Interviewer: The target is a CBS domain-containing protein: MAKLENRTLREIMTKDVATVTLKDNVYEVACKMRDWNVGVIPVVDEKEDVIGVITDRDIVIRGLAEKHEGSTATEVVMTRDIILGQPGMTVDEAARVMAQHQIRRLPVVEHGKLVGIVALADMAVRQVHHDEASDALQQISEPAPH

The starting binder is an antibody Fv: VH: QVQLQESGPGLVKPSETLSLTCTVSGGSGSIGVYDWGWIRQPPGKGLEWIGSIRGDGSTNYNPSLKSRVTISVDTSKNQFSLKMNSMTAADTAVYYCARILHSYFAGPGILLQIFPRYWGQGTLVTVSS VL: QSALTQPPSVSGAPGQRVAISCTGSSANISPDVAVHWYQQLPRTAPKLLIYGNDVRDSGVPDRFSGSQSGTSASLVITGLQPEDEADYFCQSFDISLKALVFGTGTKVTVL

A model of the two together, with the target as the first chain:
């Protein structure tokens, strides 16, 4: 049987990923987060290259906390210069990189195309199911705000 | 879809300053959200990167040209510009503007992809008395 | 600053395979730095062909492929066509110089 750390991102990633462009504003992004029930949305350019992400945390911290309104352009609040994953990466390798760079979400790109997204919490949850000590840590982390 | 168009004089006298402008159209977002560069090609020769400007206004110049080069952005006009001082005959070239893509991939380390994704048509600048 | 080294020219008959090498150093071709390829037809701007070592840009035929190993990269054209006659340039980022660097260029002749 394959251990969790030997699984690939293709095996665990969310494949149906909502995206936005720089023509969207913060209100439109928030609506998409609500409609798709997600806290992170990749931002793509006109060739669908991933140029950043926008998170509900971004909207709170860089949007609302800076007194920006819903009509504010996505580029004002998004996170740029993001690290991308590949579907063939192992969960263990991705978790290490995400922890090292303090990343909670990793867009997955194959041949220049966005094919999925992974969350660090999904990796921790899957590992916790293999070990009782990790179950206690999982319970602490689940109710956290995003 | 995004289009870049160089403009400026086609003839510059030796020792004078070249000033070129790149006008950007058809893209999404402000010009300040992207990275931009200037590349030149002497007639019949290879390509040489001159420098780049990032969305935060920071610049990076070819070390061999750095003392003569200034790149700037004008977001209100959707333009970025090249100034190059002390022109000589060796600076005769086709000058291209470009939008630079930066991508970073996880792996054992971080894989860096930095390249001109979209190019202008180029403008010939001749340095002659 | 250093350029990436390419052969000055290669040639082949229609339908044949040609390969163009791009040789650099650990500062500009490595597992940490990708190589990109451009086609330049006469009197035109360079056109992106391959990026990220091996990803074809949209509209680029399958007969073009890229690879990277060690401090070298390669562009391979199979099924050579008359319209492939052009100059080809590799390009990377030199992490030591913090500079974009281009290859010396290769003219492909179709005979």
């Amino acid at each position: 049987m394959a251990k969790l750390e030997n699984r690939t991102l293709r095996e665990i990633m969310t494949k149906d990923v909502a995206t936005v462009t720089l023509k969207d504003n913060v209100y439109e992004v928030a609506c998409k987060m609500r409609d798709w029930n997600v806290g992170v949305i990749p931002v793509v350019d006109e060739k669908e290259d991933v140029i950043g992400v926008i998170t509900d945390r971004d909207i709170v911290i860089r949007g609302l906390a800076e007194k920006h309104e819903g009509s504010t352009a996505t580029e004002v609040v998004m996170t740029r210069d993001i690290i991308l994953g590949q579907p063939g990466m192992t969960v263990d390798e991705a978790a290490r990189v995400m922890a090292q760079h303090q990343i909670r979400r990793l867009p997955v790109v194959e041949h220049g195309k966005l094919v999925g997204i992974v969350a660090l919490a999904d990796m921790a949850v899957r590992q916790v199911h293999h070990d009782e000590a990790s179950d206690a840590l999982q319970q602490i982390s689940e109710p956290a705000p995003h | 879809q995004v289009q870049l168009q160089e403009s400026g004089p086609g003839l510059v006298k030796p020792s004078e300053t070249l000033s070129l402008t790149c006008t950007v159209s058809g893209g999404s977002g402000s010009i300040g959200v992207y990275d931009w560069g200037w590349i030149r090609q002497p007639p019949g020769k290879g390509l040489e990167w001159i420098g780049s400007i990032r969305g935060d206004g920071s610049t990076n110049y070819n070390p061999s040209l750095k003392s003569r080069v200034t790149i700037s952005v004008d977001t209100s006009k959707n333009q970025f510009s090249l100034k190059m001082n002390s022109m000589t005959a060796a600076d005769t070239a086709v000058y291209y503007c470009a939008r630079i893509l930066h991508s970073y991939f996880a792996g054992p380390g971080i894989l860096l992809q930095i390249f001109p994704r979209y190019w202008g048509q180029g403008t010939l600048v001749t340095v002659s008395s | 600053q250093s350029a990436l080294t390419q052969p000055p020219s290669v040639s082949g008959a229609p339908g044949q395979r040609v390969a163009i090498s791009c040789t650099g150093s650990s500062a500009n071709i490595s597992p940490d730095v990708a190589v990109h390829w451009y086609q330049q037809l006469p009197r035109t701007a360079p056109k992106l062909l391959i990026y990220g070592n091996d990803v074809r840009d949209s509209g680029v035929p399958d007969r073009f492929s890229g690879s990277q190993s060690g401090t070298s990269a390669s562009l391979v054209i199979t099924g050579l066509q008359p319209e492939d006659e052009a100059d080809y340039f590799c390009q990377s980022f030199d992490i030591s110089l913090k500079a974009l660097v281009f290859g010396t260029g290769t003219k492909v002749t179709v005979l």

Where do they meet?

Designer: The heavy chain's CDR-H3 loop lies along target I83, L84 and Q86, while binder arginines pair with acidic D45, E46, D49 and D81. All structures and binding effects here are computed predictions, not laboratory measurements. Binder residues carry HC or LC, for heavy or light chain, and unlabelled residues are the target's. Each chain is numbered sequentially.

Interviewer: Take HC S103->Q with LC D57->E. The serine has no steady contact, and the aspartate grazes K47. Would this variant bind more weakly or more strongly?

Designer: More strongly, by prediction, so it becomes the baseline. The glutamine hydrogen-bonds to the V50 backbone and rests against L84, while the glutamate forms a salt bridge with K47. Longer reach probably helps, though neither replacement can be credited alone.

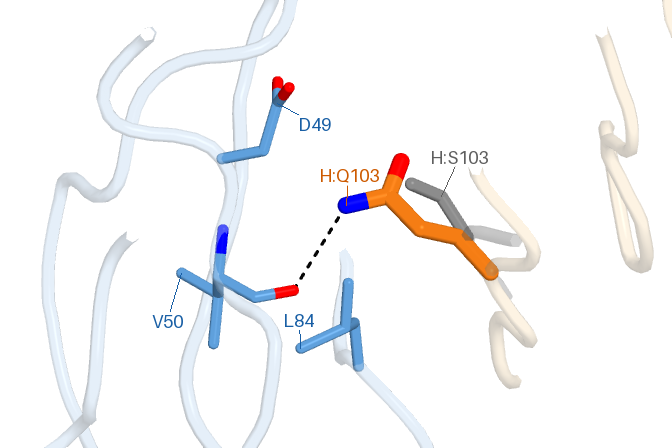
HC S103->Q near target D49, V50 and L84 (blue), with the old binder laid onto the new pose, the old side chain gray and the new orange. Only one of the repeated predictions is pictured each time, with dashes for its possible hydrogen bonds; some don't hold up in repeat predictions, and the text doesn't count them.

Interviewer: In HC D35->L with HC Y118->F, the aspartate has no steady partner, while the tyrosine touches K47 and hydrogen-bonds to E46. Better, worse or tie?

Designer: A predicted tie, so the baseline stays. The leucine finds no partner, and the phenylalanine keeps only K47, suggesting that the tyrosine hydroxyl is dispensable.

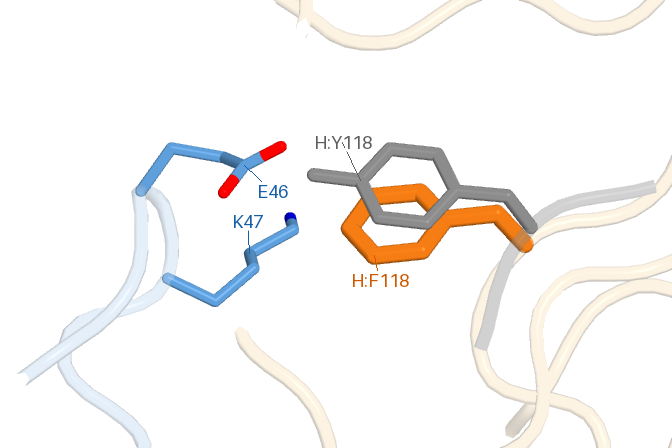
HC Y118->F beside target E46 and K47.

Interviewer: HC S28->N with HC L112->I changes a serine against L22 and K23 and a leucine without lasting contact. Does binding match, exceed or fall short of the baseline?

Designer: It matches in the model, and neither is kept. The asparagine holds both contacts and adds a backbone hydrogen bond to E46, without evident benefit.

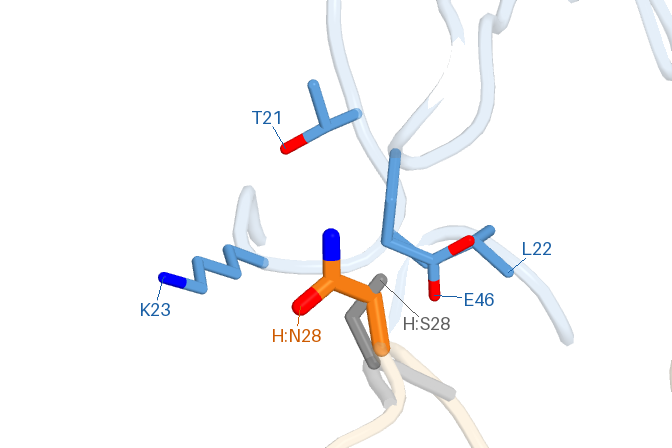
HC S28->N among target L22, K23 and E46.

Interviewer: Would HC Y104->K with HC F105->N make the binder better? The tyrosine lies on I83 and pairs backbones with L84. The phenylalanine covers L84, Q86 and V109.

Designer: Probably not; predicted binding is worse. The lysine keeps the backbone bond but loses I83, and the asparagine touches only Q86. Polar side chains seem to cover this largely hydrophobic patch poorly.

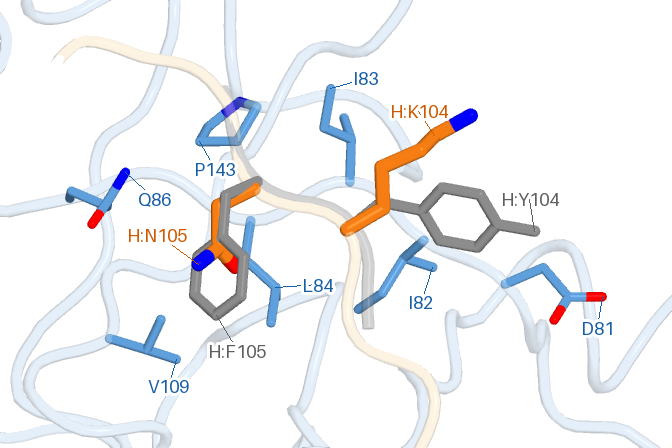
HC Y104->K and HC F105->N near target I83, L84, Q86 and V109.

Interviewer: HC Q103->M with HC F105->L replaces that same ring and the glutamine bonded to V50. Does the binder stick better?

Designer: No, computed binding stays roughly level. The methionine loses the hydrogen bond, while the leucine keeps L84 and Q86, perhaps enough to stand in for the ring. New CDR-H1 bonds to D45 and E46 may also compensate.

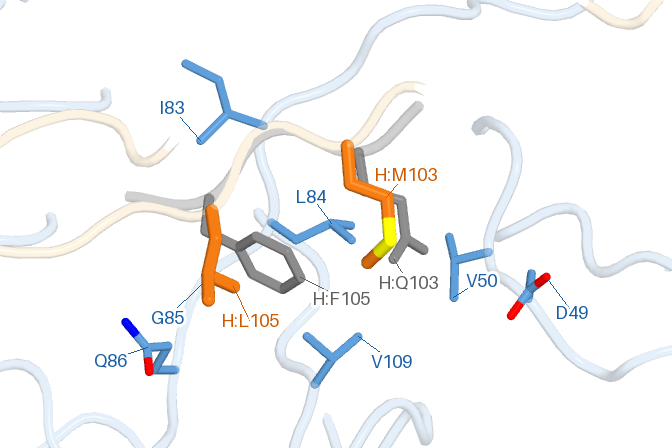
HC Q103->M and HC F105->L near target V50, L84, Q86 and V109.

Interviewer: HC F105->V comes with LC V55->Y, changing the ring over L84 and a CDR-L2 valine against H111. Weaker or stronger?

Designer: Weaker, the model suggests. The tyrosine keeps H111 and hydrogen-bonds to Q86, but the new valine loses L84 and V109. It is probably too short to do what leucine does.

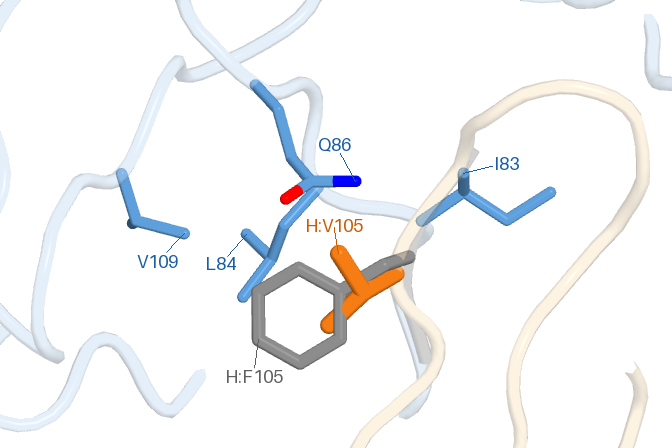
HC F105->V near target L84, Q86 and V109.

Interviewer: HC R54->P with HC L101->E replaces a CDR-H2 arginine paired with D81 and a leucine against D49. How would you tag it?

Designer: Far worse by prediction, with no reliable bound arrangement to inspect. Losing a salt bridge, constraining the loop with proline and placing negative charge beside D49 are all plausible causes.

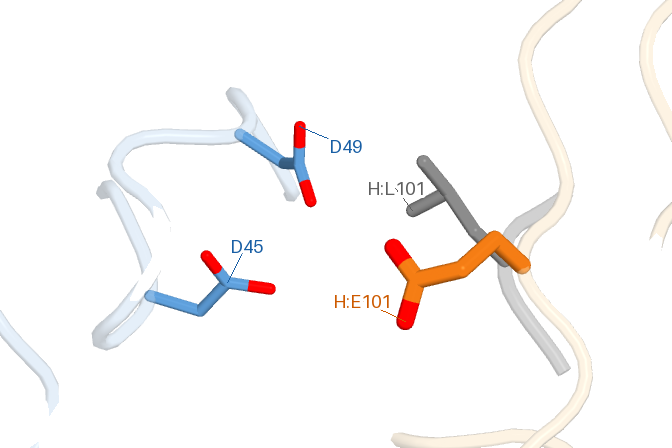
HC L101->E near target D45 and D49, with the variant laid onto the earlier design's pose.

Interviewer: HC D35->L returns with HC L111->A. Neither original residue steadily touches the target. Does this retain, exceed or fall short of baseline binding?

Designer: It is expected to retain it. Neither new side chain engages the target, which probably explains the tolerance.

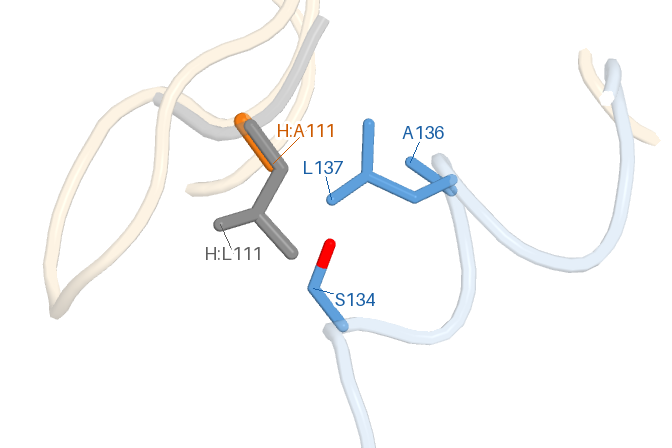
HC L111->A with target S134, A136 and L137.

Interviewer: Would HC S30->N with HC Q103->I help? The serine bonds to E75 through both backbone and side chain, and the glutamine meets V50 and L84.

Designer: Probably not; the prediction is far worse. Both side-chain hydrogen bonds disappear, and the isoleucine only brushes L84. The methionine variant loses the V50 bond yet ties, so the E75 loss or isoleucine's branched shape may matter more.

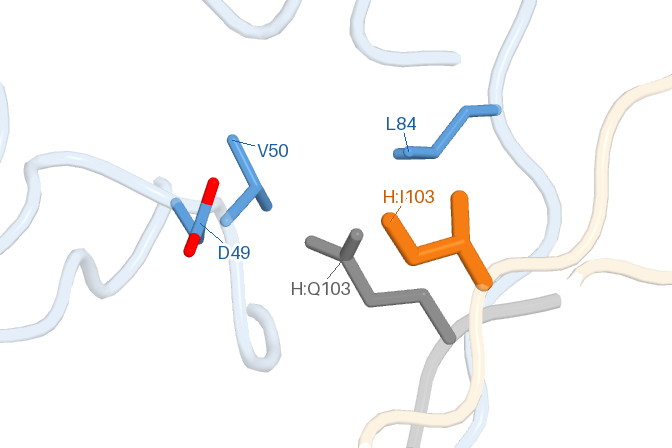
HC Q103->I near target D49, V50 and L84.

Interviewer: HC R99->G with HC A106->I changes an arginine bridging D45 and E46 and an alanine against M89 and V97. Does it hold more tightly?

Designer: No, modelled binding is far worse, and the pose shifts. The isoleucine adds I83 and L106, but the glycine loses both salt bridges. Either the missing charge or the extra bulk could displace the binder.

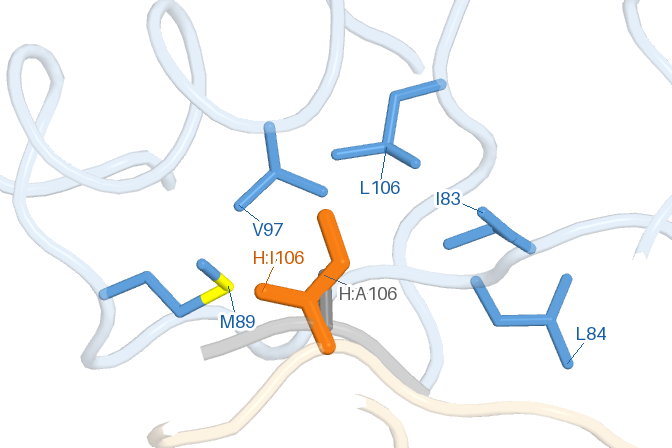
HC A106->I among target I83, M89, V97 and L106.

Interviewer: HC F105->P with HC L112->R replaces the ring on L84, Q86 and V109 and an unengaged leucine. Weaker or stronger?

Designer: Far weaker, as computed. The proline only skims L84 and Q86, and the arginine finds no steady partner. Besides removing the ring, proline may distort the neighbouring backbone that pairs with L84.

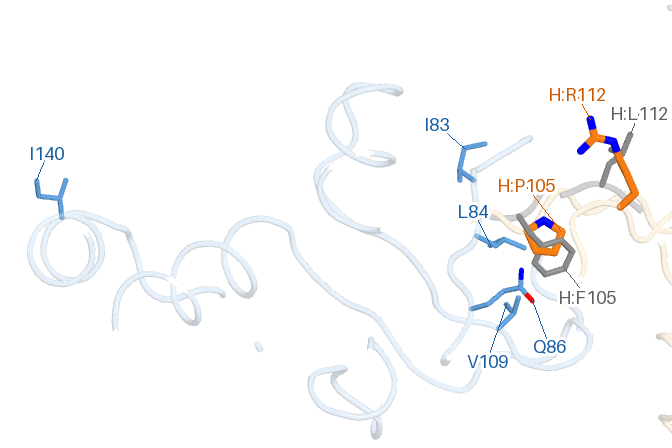
HC F105->P and HC L112->R with target L84, Q86, V109 and I140.

Interviewer: HC L111->Q with HC L112->F changes two CDR-H3 leucines lacking steady contacts. Better, worse or tie?

Designer: A tie in the model. Neither replacement settles against the target, so side-chain chemistry seems to matter little in this pair.

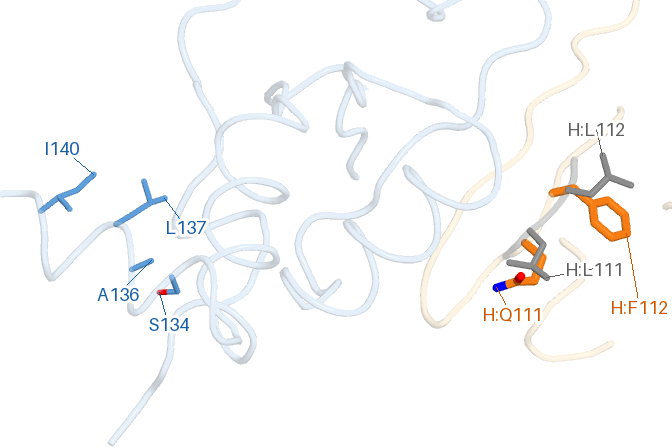
HC L111->Q and HC L112->F with target S134, A136, L137 and I140.

Interviewer: HC H102->S with HC L111->S also changes residues without regular partners. Where does it stand against the baseline?

Designer: Level with it, by prediction. The serines make no lasting contact either, so shrinking these side chains apparently costs the interface little.

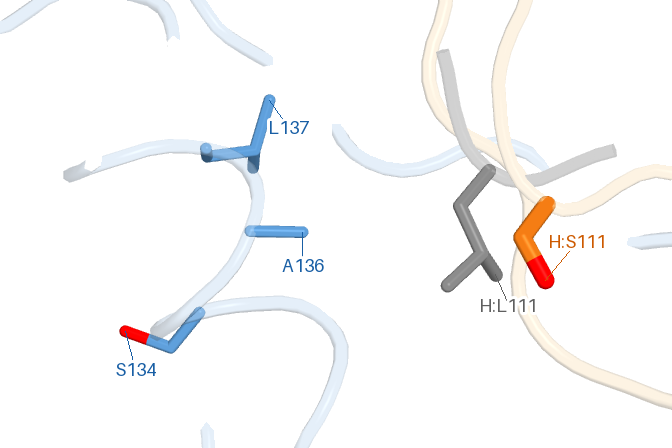
HC L111->S with target S134, A136 and L137.

Interviewer: Would HC F105->P with HC R117->G improve things? The ring covers L84, while the arginine pairs with D49 and lies against the like-charged K47.

Designer: Probably not; it is predicted to be far worse, and no trustworthy pose emerges. That echoes the other proline variant at this position, so the cost of removing the arginine is unclear.

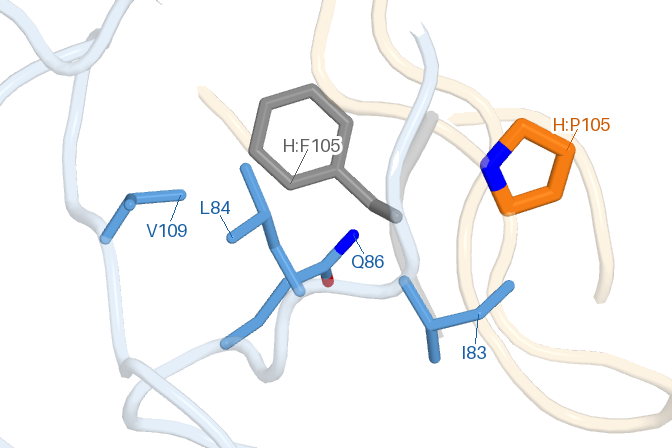
HC F105->P near target I83, L84, Q86 and V109.

Interviewer: In HC H102->I with LC V55->I, the histidine has no steady contact and the valine touches H111. Does this variant stick better?

Designer: Yes, predicted binding improves, and it becomes the baseline. HC I102 has no steady partner and LC I55 still meets H111, so their contacts do not explain the gain. Elsewhere, HC S28 and HC Y34 gain hydrogen bonds to E46, while CDR-H3 loses backbone bonds to Q86, hinting at a subtle resettling.

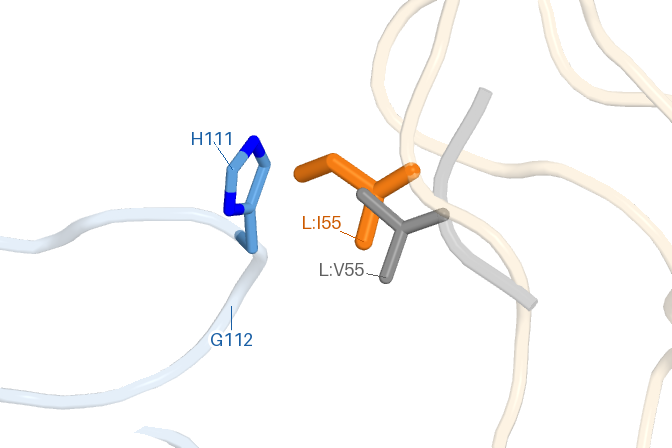
LC V55->I beside target H111 and G112.

Interviewer: HC G29->S with HC L101->R changes a glycine grazing L22 and E75 and the leucine against D49. Weaker or stronger than this new baseline?

Designer: Weaker is the prediction. The arginine keeps D49 and bonds to the V50 backbone, but the serine has no steady contact, HC S28 loses K23, and HC S30 loses its backbone bond to E75. CDR-H1 may need glycine's flexibility, though the arginine could also contribute.

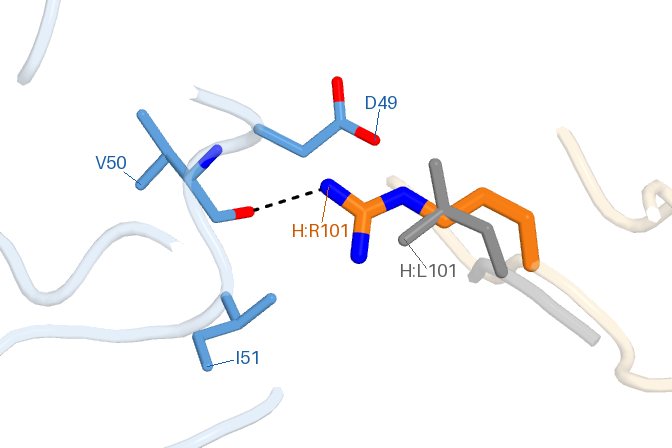
HC L101->R near target D49, V50 and I51.

Interviewer: Which design comes out best overall?

Designer: The one carrying HC S103->Q, HC H102->I, LC V55->I and LC D57->E, predicted to bind far better than the start: VH: QVQLQESGPGLVKPSETLSLTCTVSGGSGSIGVYDWGWIRQPPGKGLEWIGSIRGDGSTNYNPSLKSRVTISVDTSKNQFSLKMNSMTAADTAVYYCARILIQYFAGPGILLQIFPRYWGQGTLVTVSS VL: QSALTQPPSVSGAPGQRVAISCTGSSANISPDVAVHWYQQLPRTAPKLLIYGNDIRESGVPDRFSGSQSGTSASLVITGLQPEDEADYFCQSFDISLKALVFGTGTKVTVL

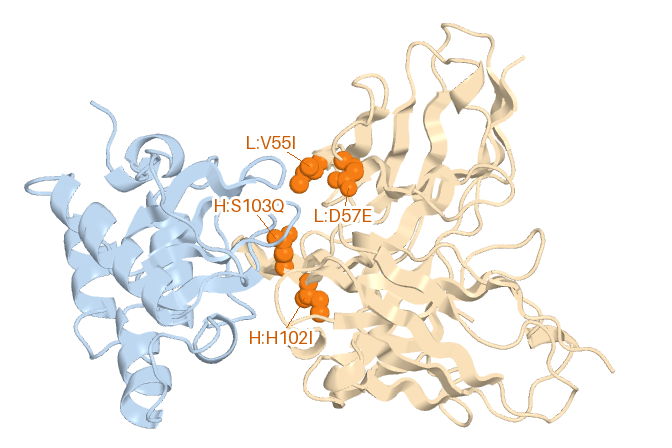
The final complex, with the target pale blue, the binder pale orange and the changed side chains as orange spheres.

Interviewer: What does this target want from a binder?

Designer: The predictions favor a CDR-H3 whose backbone pairs with L84 through HC Y104 and HC A106, with a sizeable hydrophobic residue, phenylalanine or leucine, at HC 105. Around it, they favor arginines at HC 54, 99 and 117 facing the target's acids, serine at HC 30 for E75, glutamine at HC 103 for V50, and glutamate at LC 57 for K47. Isoleucines at HC 102 and LC 55 are favored together, while HC 111 tolerates variety.

Because replacements come in pairs, individual blame is uncertain. Still, the predictions argue against proline, valine or asparagine at HC 105, charge at HC 101, and stripping away the salt bridges or the bonds to E75.